Biochemist: The target is an IrrE N-terminal-like domain-containing protein from Bacteria candidate phyla.

Target sequence: MPSTNSLLDKLSSQFPELHFVEGNRFHWQPTKKTIQYDLSDTSFDAHLLHEASHAVLKHTSYQRDIDLIKMERDAWEYAKVTLGPQFDVIIPAAIIHNDMDTYRDWLHERSTCPTCKATGLQIQKKLYQCISCRQTWRVNDARICALRRYKIT

Starting minibinder: DDDDDDDDLELLLIVASSELRKVFKKEGKEKMEQLIKQKQEQYAKNFPNAKEALRRVAERILAQQ

Predicted structure:
């Protein structure tokens, strides 16, 4: 019964300016004020509140990879502390931890120096520099596609 | 610039925490502590608070047993 999710109905009523669209992943699109949801997800309610939290917090683009981590952390905190109680949803800590692990792993892969394996710091939107050997490298937008890193002199 | 320095250290600590948790689970406490010492020496060159911050990361990992 994909069209009869009670939480989805409640959120649509509470946030009439938001558009909810069925798809194959959970995603917040700030320019279209659209939340995509995945009816097959076994943790549907938690992920839906997470995306709704992005919307309420007015999350948009970010410049540094660490800012994405902060935005994701803040969205989970808002979902757990504010939206969860408001809509009678308890979000298990394991779901939050596992989801945040995917972002921490993403950050780890992007920040690992391709030459010496030490951690680099982000010096521009898609550019890292190793704190040990000073190698610089460019990264792609890997949250949707495979990570690629390109050494730069 | 102060906010950038705090964010840079936070990035280093997030990545270190992820790596240390994996080493602890796979290889045990002694290997995690060896890696902590290595990172403390490396990070303290540019971030004087890094030694204490990494020690607190290790304490949190051990407390989650």
């Amino acid at each position: 019964m994909p069209s009869t999710n009670s939480l989805l109905d409640k959120l649509s009523s509470q946030f009439p300016e938001l558009h909810f669209v069925e798809g194959n992943r959970f995603h917040w699109q700030p320019t279209k004020k659209t939340i995509q949801y995945d009816l097959s997800d076994t943790s549907f309610d938690a992920h839906l509140l997470h995306e709704a939290s992005h919307a309420v917090l007015k999350h948009t683009s970010y410049q540094r990879d660490i800012d994405l981590i902060k935005m994701e952390r803040d969205a989970w905190e808002y979902a757990k502390v504010t939206l969860g109680p408001q809509f009678d949803v308890i979000i298990p800590a394991a779901i939050i931890h596992n989801d945040m692990d995917t972002y921490r792993d993403w950050l780890h892969e992007r920040s690992t120096c391709p030459t010496c394996k030490a951690t680099g710091l982000q010096i521009q939107k898609k550019l890292y520099q190793c704190i040990s050997c000073r190698q610089t490298w460019r990264v792609n937008d890997a949250r949707i596609c495979a990570l690629r890193r390109y050494k730069i002199t | 610039d102060d906010d950038d320095d705090d964010d840079d250290l936070e990035l280093l600590l997030i990545v270190a925490s992820s790596e240390l948790r994996k080493v602890f689970k796979k290889e045990g406490k002694e290997k995690m502590e060896q890696l902590i010492k290595q990172k403390q020496e490396q990070y303290a060159k540019n971030f004087p608070n890094a030694k204490e911050a990494l020690r607190r990361v290790a304490e949190r990992i051990l407390a989650q047993q």

Every structure and binding outcome here is computed, and nothing has been measured.

What's mutating the binder's Leu11 to His likely to do to binding?

Structural biologist: Likely enhance it. Leu11, in the binder's first helix, rests against the target's Leu107. Histidine keeps that contact, reaches the target's Leu121 and Tyr128, and hydrogen-bonds to its Ser111. A ring that can both pack and hydrogen-bond probably suits this greasy patch with a hydroxyl in it. Binder Ser18 also gains a hydrogen bond to target His108. This becomes the template, the design we build on.

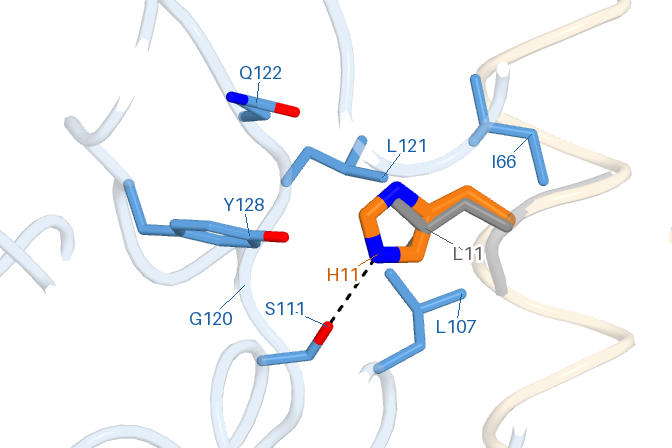
Leu11 to His, with the old side chain gray, the new one orange, and target residues including Leu107, Ser111 and Tyr128 blue. These views use one predicted model apiece and draw its polar contacts as dashes; a bond that most other predictions lack is treated as absent in the text.

Biochemist: Verdict on Asp8 to Met with Leu12 to Thr?

Structural biologist: Predicted to be strongly detrimental, so the template stays. In the first helix, Met8 still meets target Leu121 but loses aspartate's salt bridge to target Arg64. Leu12 lies against the target's Thr119, Leu121 and Ile131, whereas the smaller, polar threonine only grazes Leu121. Either loss could be responsible.

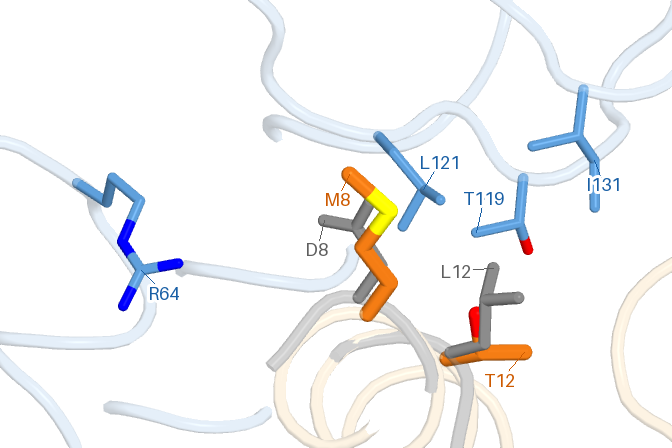
Leu12 to Thr and Asp8 to Met, with target Arg64, Thr119, Leu121 and Ile131.

Biochemist: Before I order Asp7 to Gly, Glu10 to Lys, Glu19 to Arg and Lys22 to Val together, do they hurt binding?

Structural biologist: Yes, predicted binding suffers badly, and we keep none. The first helix loses salt bridges from Asp7 to target Arg64 and Lys70, from Glu10 to target Lys70 and Arg73, and from Lys22 to target Asp105. Arg19 also gives up glutamate's contact with target His108. Poorer charge pairing is a plausible cause, and glycine may loosen the helix.

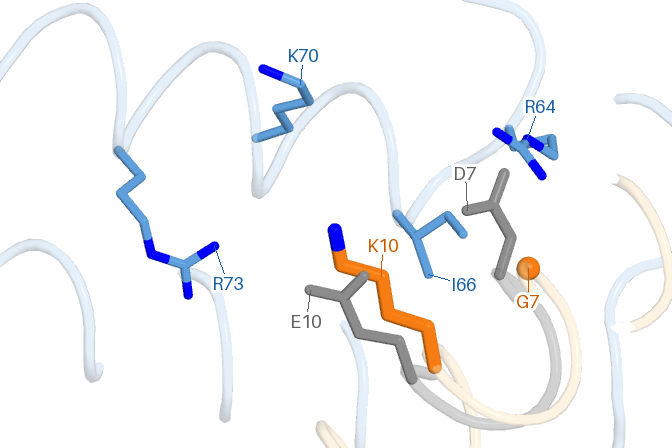
Asp7 to Gly and Glu10 to Lys, with target Arg64, Ile66, Lys70 and Arg73.

Biochemist: What are Glu10 to Asp and His11 to Lys likely to do?

Structural biologist: Likely diminish binding greatly, so the template stands. Glu10 pairs with target Lys70 and Arg73, and His11 bonds to target Ser111, but the mutant can't be placed reliably on the target. That leaves no new contacts to explain the result.

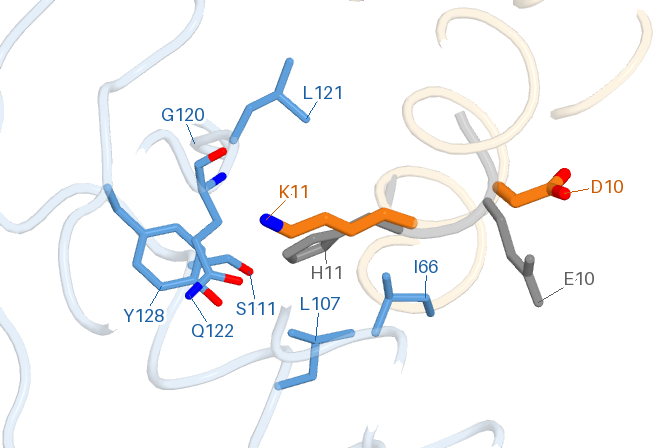
His11 to Lys and Glu10 to Asp, with target residues including Ile66, Leu107 and Ser111.

Biochemist: Verdict on Asp8 to His, Ile14 to Phe, Glu19 to Asp and Lys22 to Thr?

Structural biologist: Strongly detrimental in the prediction, and none carries forward. Along the first helix, Phe14 adds contact with target Ile69, and Asp19 hydrogen-bonds to target His108 while binder Ser18 stops doing so. His8 and Thr22 lose the salt bridges to target Arg64 and Asp105, respectively. The losses may outweigh the gains, but no single mutation can be blamed.

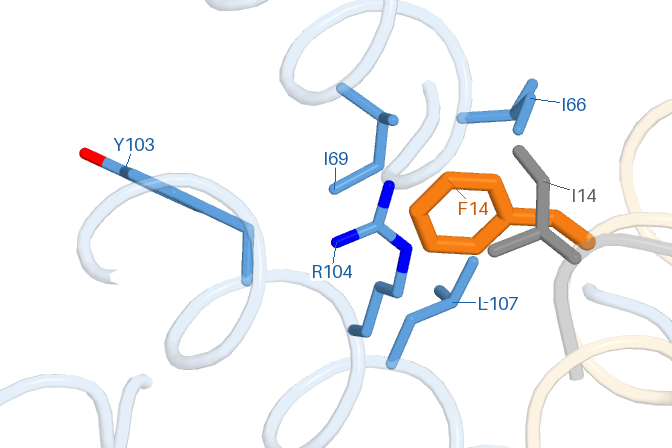
Ile14 to Phe, with target residues including Ile69, Arg104 and Leu107.

Biochemist: Before Asp4 to Leu, Leu12 to Phe, Glu19 to Met and Tyr43 to Phe go on the order sheet, do they hurt?

Structural biologist: No, they're predicted to be essentially neutral, so the template stays. Leu4 trades a salt bridge with target Arg64 for contact with target Leu121, and binder Asp5 takes over the bridge. Phe12 loses Leu121, Met19 only brushes target His108, and Phe43, in the second helix, adds the target's Ala118 and Thr119. These changes seem to cancel.

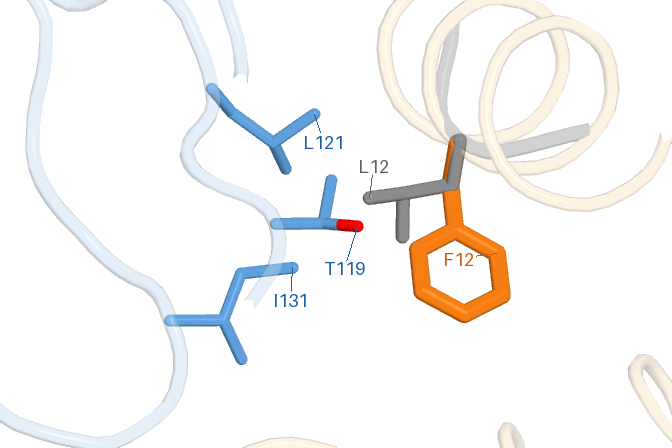
Leu12 to Phe, with target Thr119, Leu121 and Ile131.

Biochemist: What's Ile14 to Val with Phe47 to Trp likely to do?

Structural biologist: Likely enhance binding greatly. Val14 keeps isoleucine's contacts with target Arg104 and Leu107 and adds Ile69. In a binder loop, Phe47 scarcely reaches target Leu121, whereas the larger tryptophan settles against it. Binder Arg21 also gains contact with target Asp101. Perhaps valine lets the helix seat more snugly while tryptophan covers more hydrophobic surface, but their effects aren't separated. Both enter the template.

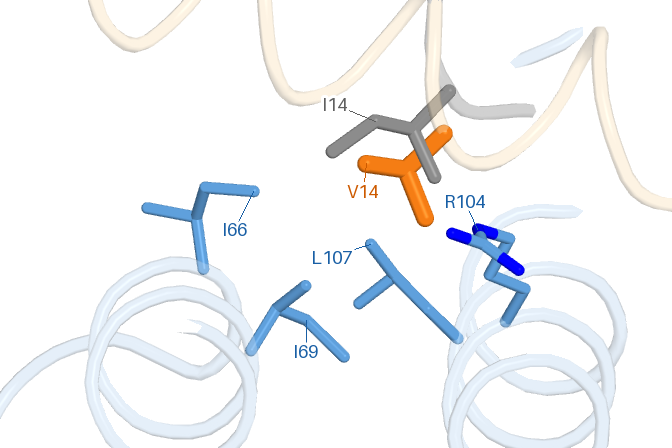
Ile14 to Val, with target Ile66, Ile69, Arg104 and Leu107.

Biochemist: Verdict on Asp8 to Asn with Ser18 to Arg?

Structural biologist: Predicted detrimental, so the template is unchanged. Asn8 touches target Leu121 as aspartate does. Ser18, in the first helix, hydrogen-bonds to the target's Asp105 and His108. Arginine replaces those bonds with salt bridges to target Asp101 and Asp105, while binder Arg21 loses its hold on both. The arginines may be competing.

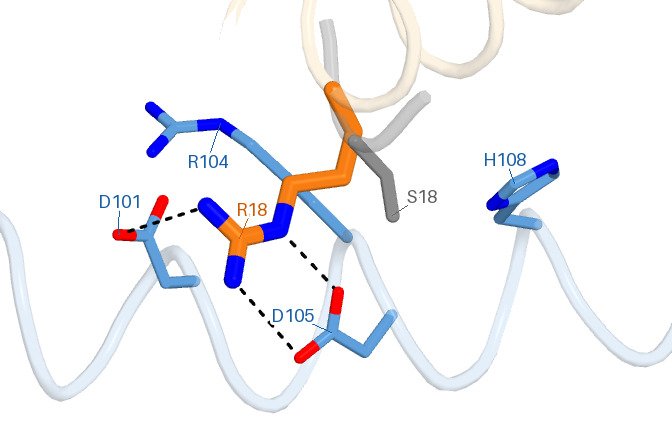
Ser18 to Arg, with target Asp101, Arg104, Asp105 and His108.

Biochemist: Before I order Ser18 to Arg alone, does it hurt?

Structural biologist: Yes, predicted binding suffers, so serine stays. Arg18 bridges to target Asp105, but serine's hydrogen bonds disappear and binder Arg21 again loses target Asp101 and Asp105. This round shows that the arginine is enough to cause a drop, probably because its new salt bridge displaces existing interactions.

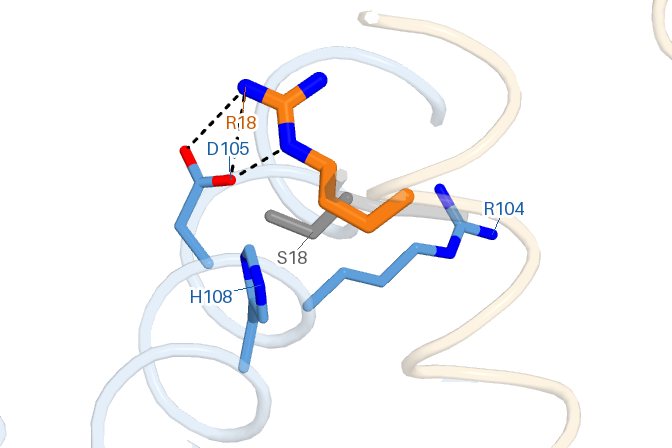
Ser18 to Arg, with target Arg104, Asp105 and His108.

Biochemist: What are Lys22 to Arg and Trp47 to Lys likely to do?

Structural biologist: Likely diminish binding sharply, and neither is kept. Arg22 retains the positive charge yet loses the salt bridge to target Asp105, only skimming His108. In the loop, Lys47 finds no lasting contact to replace tryptophan's with target Leu121. Both losses could matter.

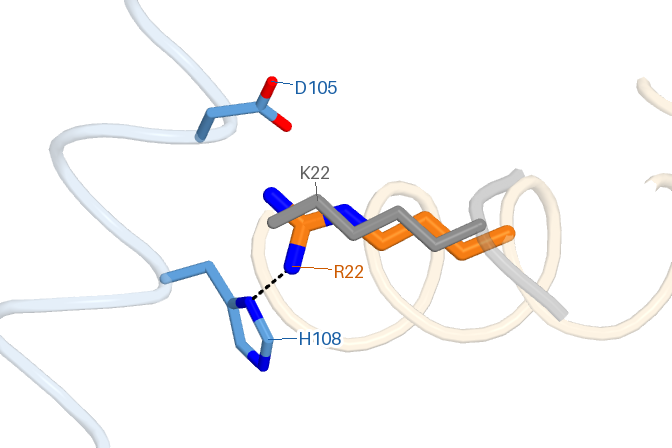
Lys22 to Arg, with target Asp105 and His108.

Biochemist: Verdict on Glu10 to Gln with the binder's Gln64 to Tyr?

Structural biologist: Predicted neutral, so the template holds. Gln10 still leans on target Ile66 but loses Lys70 and the salt bridge to Arg73. In the binder's third helix, Tyr64 keeps glutamine's contact with target His97 without its hydrogen bond. Neither polar interaction appears essential here.

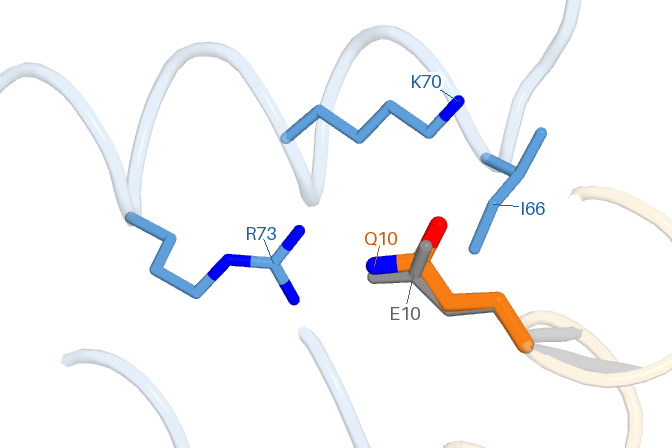
Glu10 to Gln, with target Ile66, Lys70 and Arg73.

Biochemist: Before I put Gln64 to Ala on the order sheet, does it hurt?

Structural biologist: No, it's computed to be essentially neutral, and the template keeps glutamine. Alanine loses the hydrogen bond to target His97 and hardly reaches that residue. Binder Asp4 also loses its salt bridge to target Arg64. Both interactions seem dispensable.

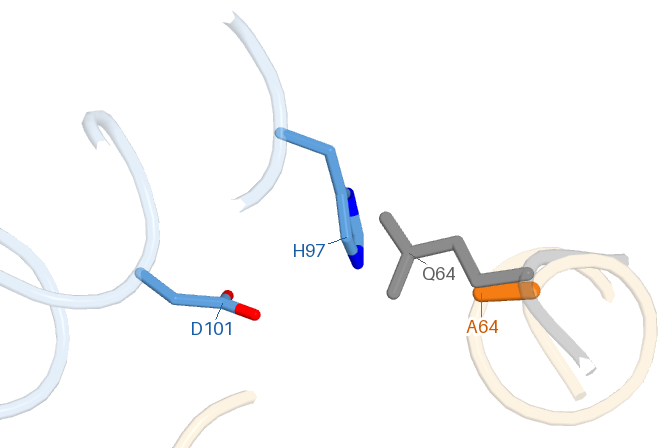
Gln64 to Ala, with target His97 and Asp101.

Biochemist: What are Asp7 to Leu, Val14 to Ala, Trp47 to Tyr and Gln64 to Ala likely to do?

Structural biologist: Likely nothing, so the template remains. Leu7 exchanges salt bridges for packing against the target's Arg64, Ile66 and Lys70, and removes a negative charge near its Asp67. Ala14 only grazes valine's partners, Tyr47 just brushes target Leu121, and Ala64 leaves target His97. Gains at binder position 7 might offset the thinner packing elsewhere.

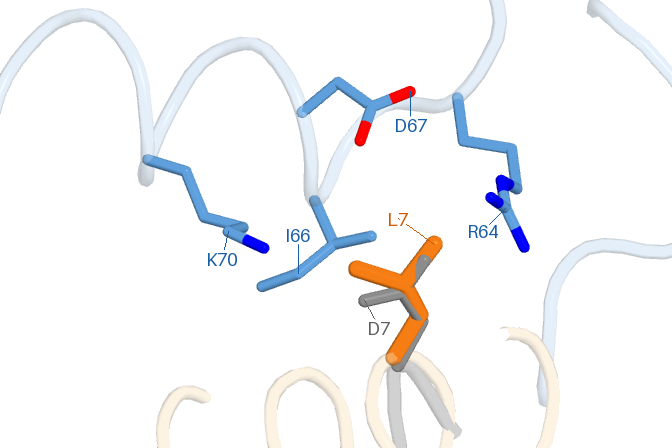
Asp7 to Leu, with target Arg64, Ile66, Asp67 and Lys70.

Biochemist: Verdict on Ser17 to Gln, Gln42 to Ala, Tyr43 to His and Gln64 to Ala?

Structural biologist: Neutral by prediction, with no change of template. In the first helix, Gln17 lies against target Arg104, which serine hardly reaches. In the second, Ala42 loses a hydrogen bond to target Ser132, and His43 keeps little of tyrosine's contact with target Ile131. Ala64 touches target His97 without hydrogen-bonding. It may be an even trade.

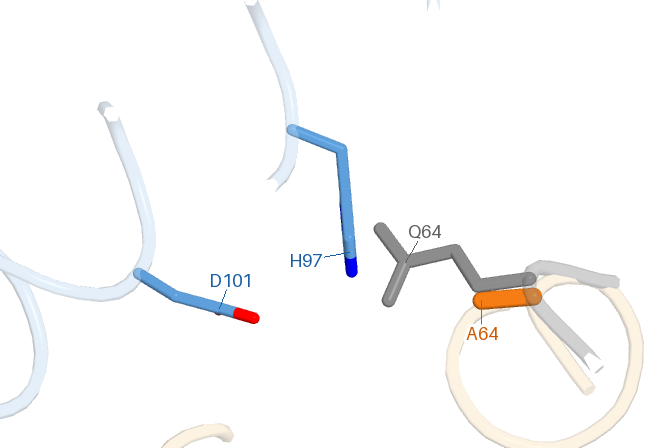
Gln64 to Ala, with target His97 and Asp101.

Biochemist: Before I order Val15 to Ala with Gln64 to Asn, do they hurt?

Structural biologist: No, they're expected to be essentially neutral, so neither joins the template. Val15, in the first helix, sits against the target's Leu107, His108 and Thr119, and the smaller alanine keeps only His108. Binder Ser18 loses its hydrogen bond to that histidine but gains packing against target Asp105. Asn64 touches and hydrogen-bonds to target His97, as glutamine does. Valine's extra contacts appear to count for little here.

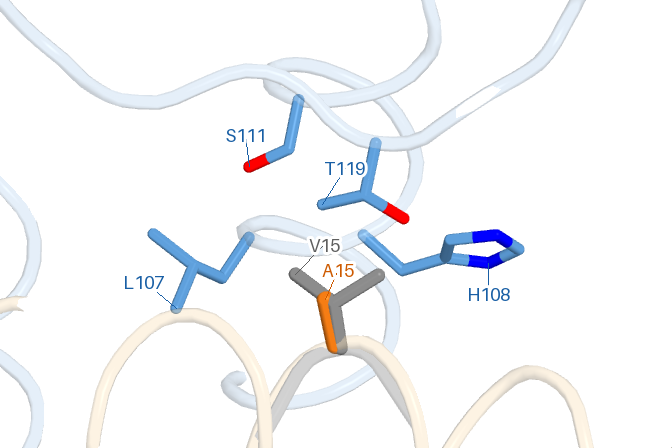
Val15 to Ala, with target Leu107, His108, Ser111 and Thr119.

Biochemist: What are Asp8 to Asn, Ser17 to His, Gln42 to Ala and Gln64 to Ala likely to do?

Structural biologist: Likely enhance binding, and all enter the template. His17 both packs against target Arg104 and hydrogen-bonds to it, where serine makes only glancing contact. Asn8 keeps target Leu121, while the alanines give up hydrogen bonds to target Ser132 and His97. His17 is a tempting explanation, but no round isolates it.

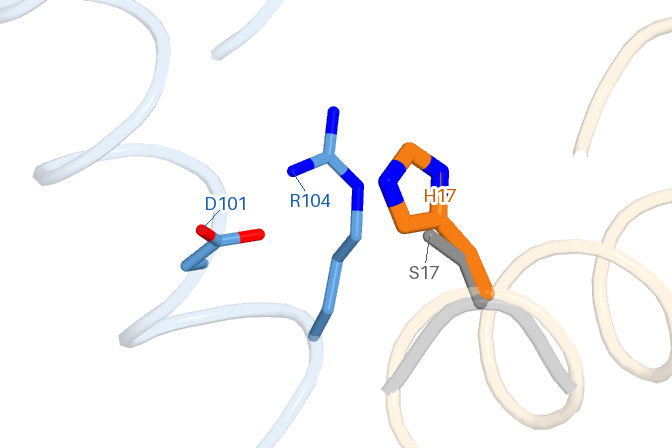
Ser17 to His, with target Asp101 and Arg104.

Biochemist: Which design comes out best overall?

Structural biologist: That one, with a confidently modelled interface and predicted binding far better than the start's. It carries Asp8 to Asn, Leu11 to His, Ile14 to Val, Ser17 to His, Gln42 to Ala, Phe47 to Trp and Gln64 to Ala.

Final sequence: DDDDDDDNLEHLLVVAHSELRKVFKKEGKEKMEQLIKQKQEAYAKNWPNAKEALRRVAERILAAQ

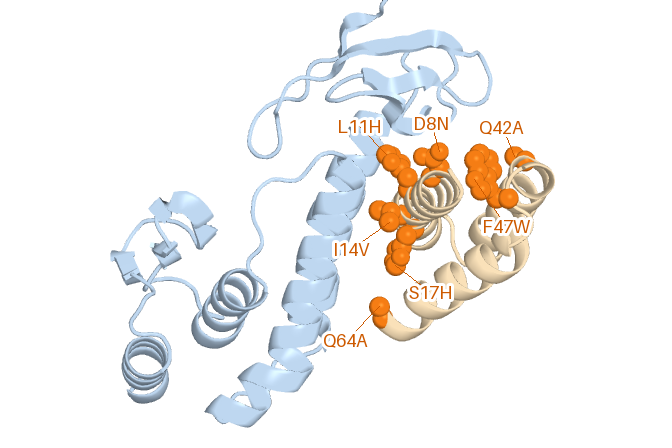
The whole final complex, with the target pale blue, the binder pale orange, and side chains that differ from the start as orange spheres.

Biochemist: So what does this target want from a binder?

Structural biologist: The predictions favor an interface carried mainly by the binder's first helix. At its center, His11 packs among target Leu107, Leu121 and Tyr128 while bonding to Ser111, the only gain traced to a single mutation. Hydrophobic side chains at binder positions 12 and 14 flank it, and the loop's large aromatic Trp47 covers target Leu121. Val14 and Trp47 are supported as a pair.

Farther along, the predictions favor a binder residue at 17 that can pack against and hydrogen-bond to target Arg104, and a small polar Ser18 for target Asp105 and His108. Charges match at either end: binder Asp7 and Glu10 face target Arg64, Lys70 and Arg73, while binder Arg21 and Lys22 face the acidic patch of target Asp101 and Asp105. The binder's acids are negotiable, since Leu7 and Gln10 are tolerated in combinations, and its positions 15, 42 and 64 accept alanine in the designs tried.

The clearest thing to avoid in the binder is arginine at 18. The predictions also disfavor combinations that replace Lys22, shrink Leu12 to threonine, or put lysine at 10, 11 or 47, although none of those mutations is examined alone.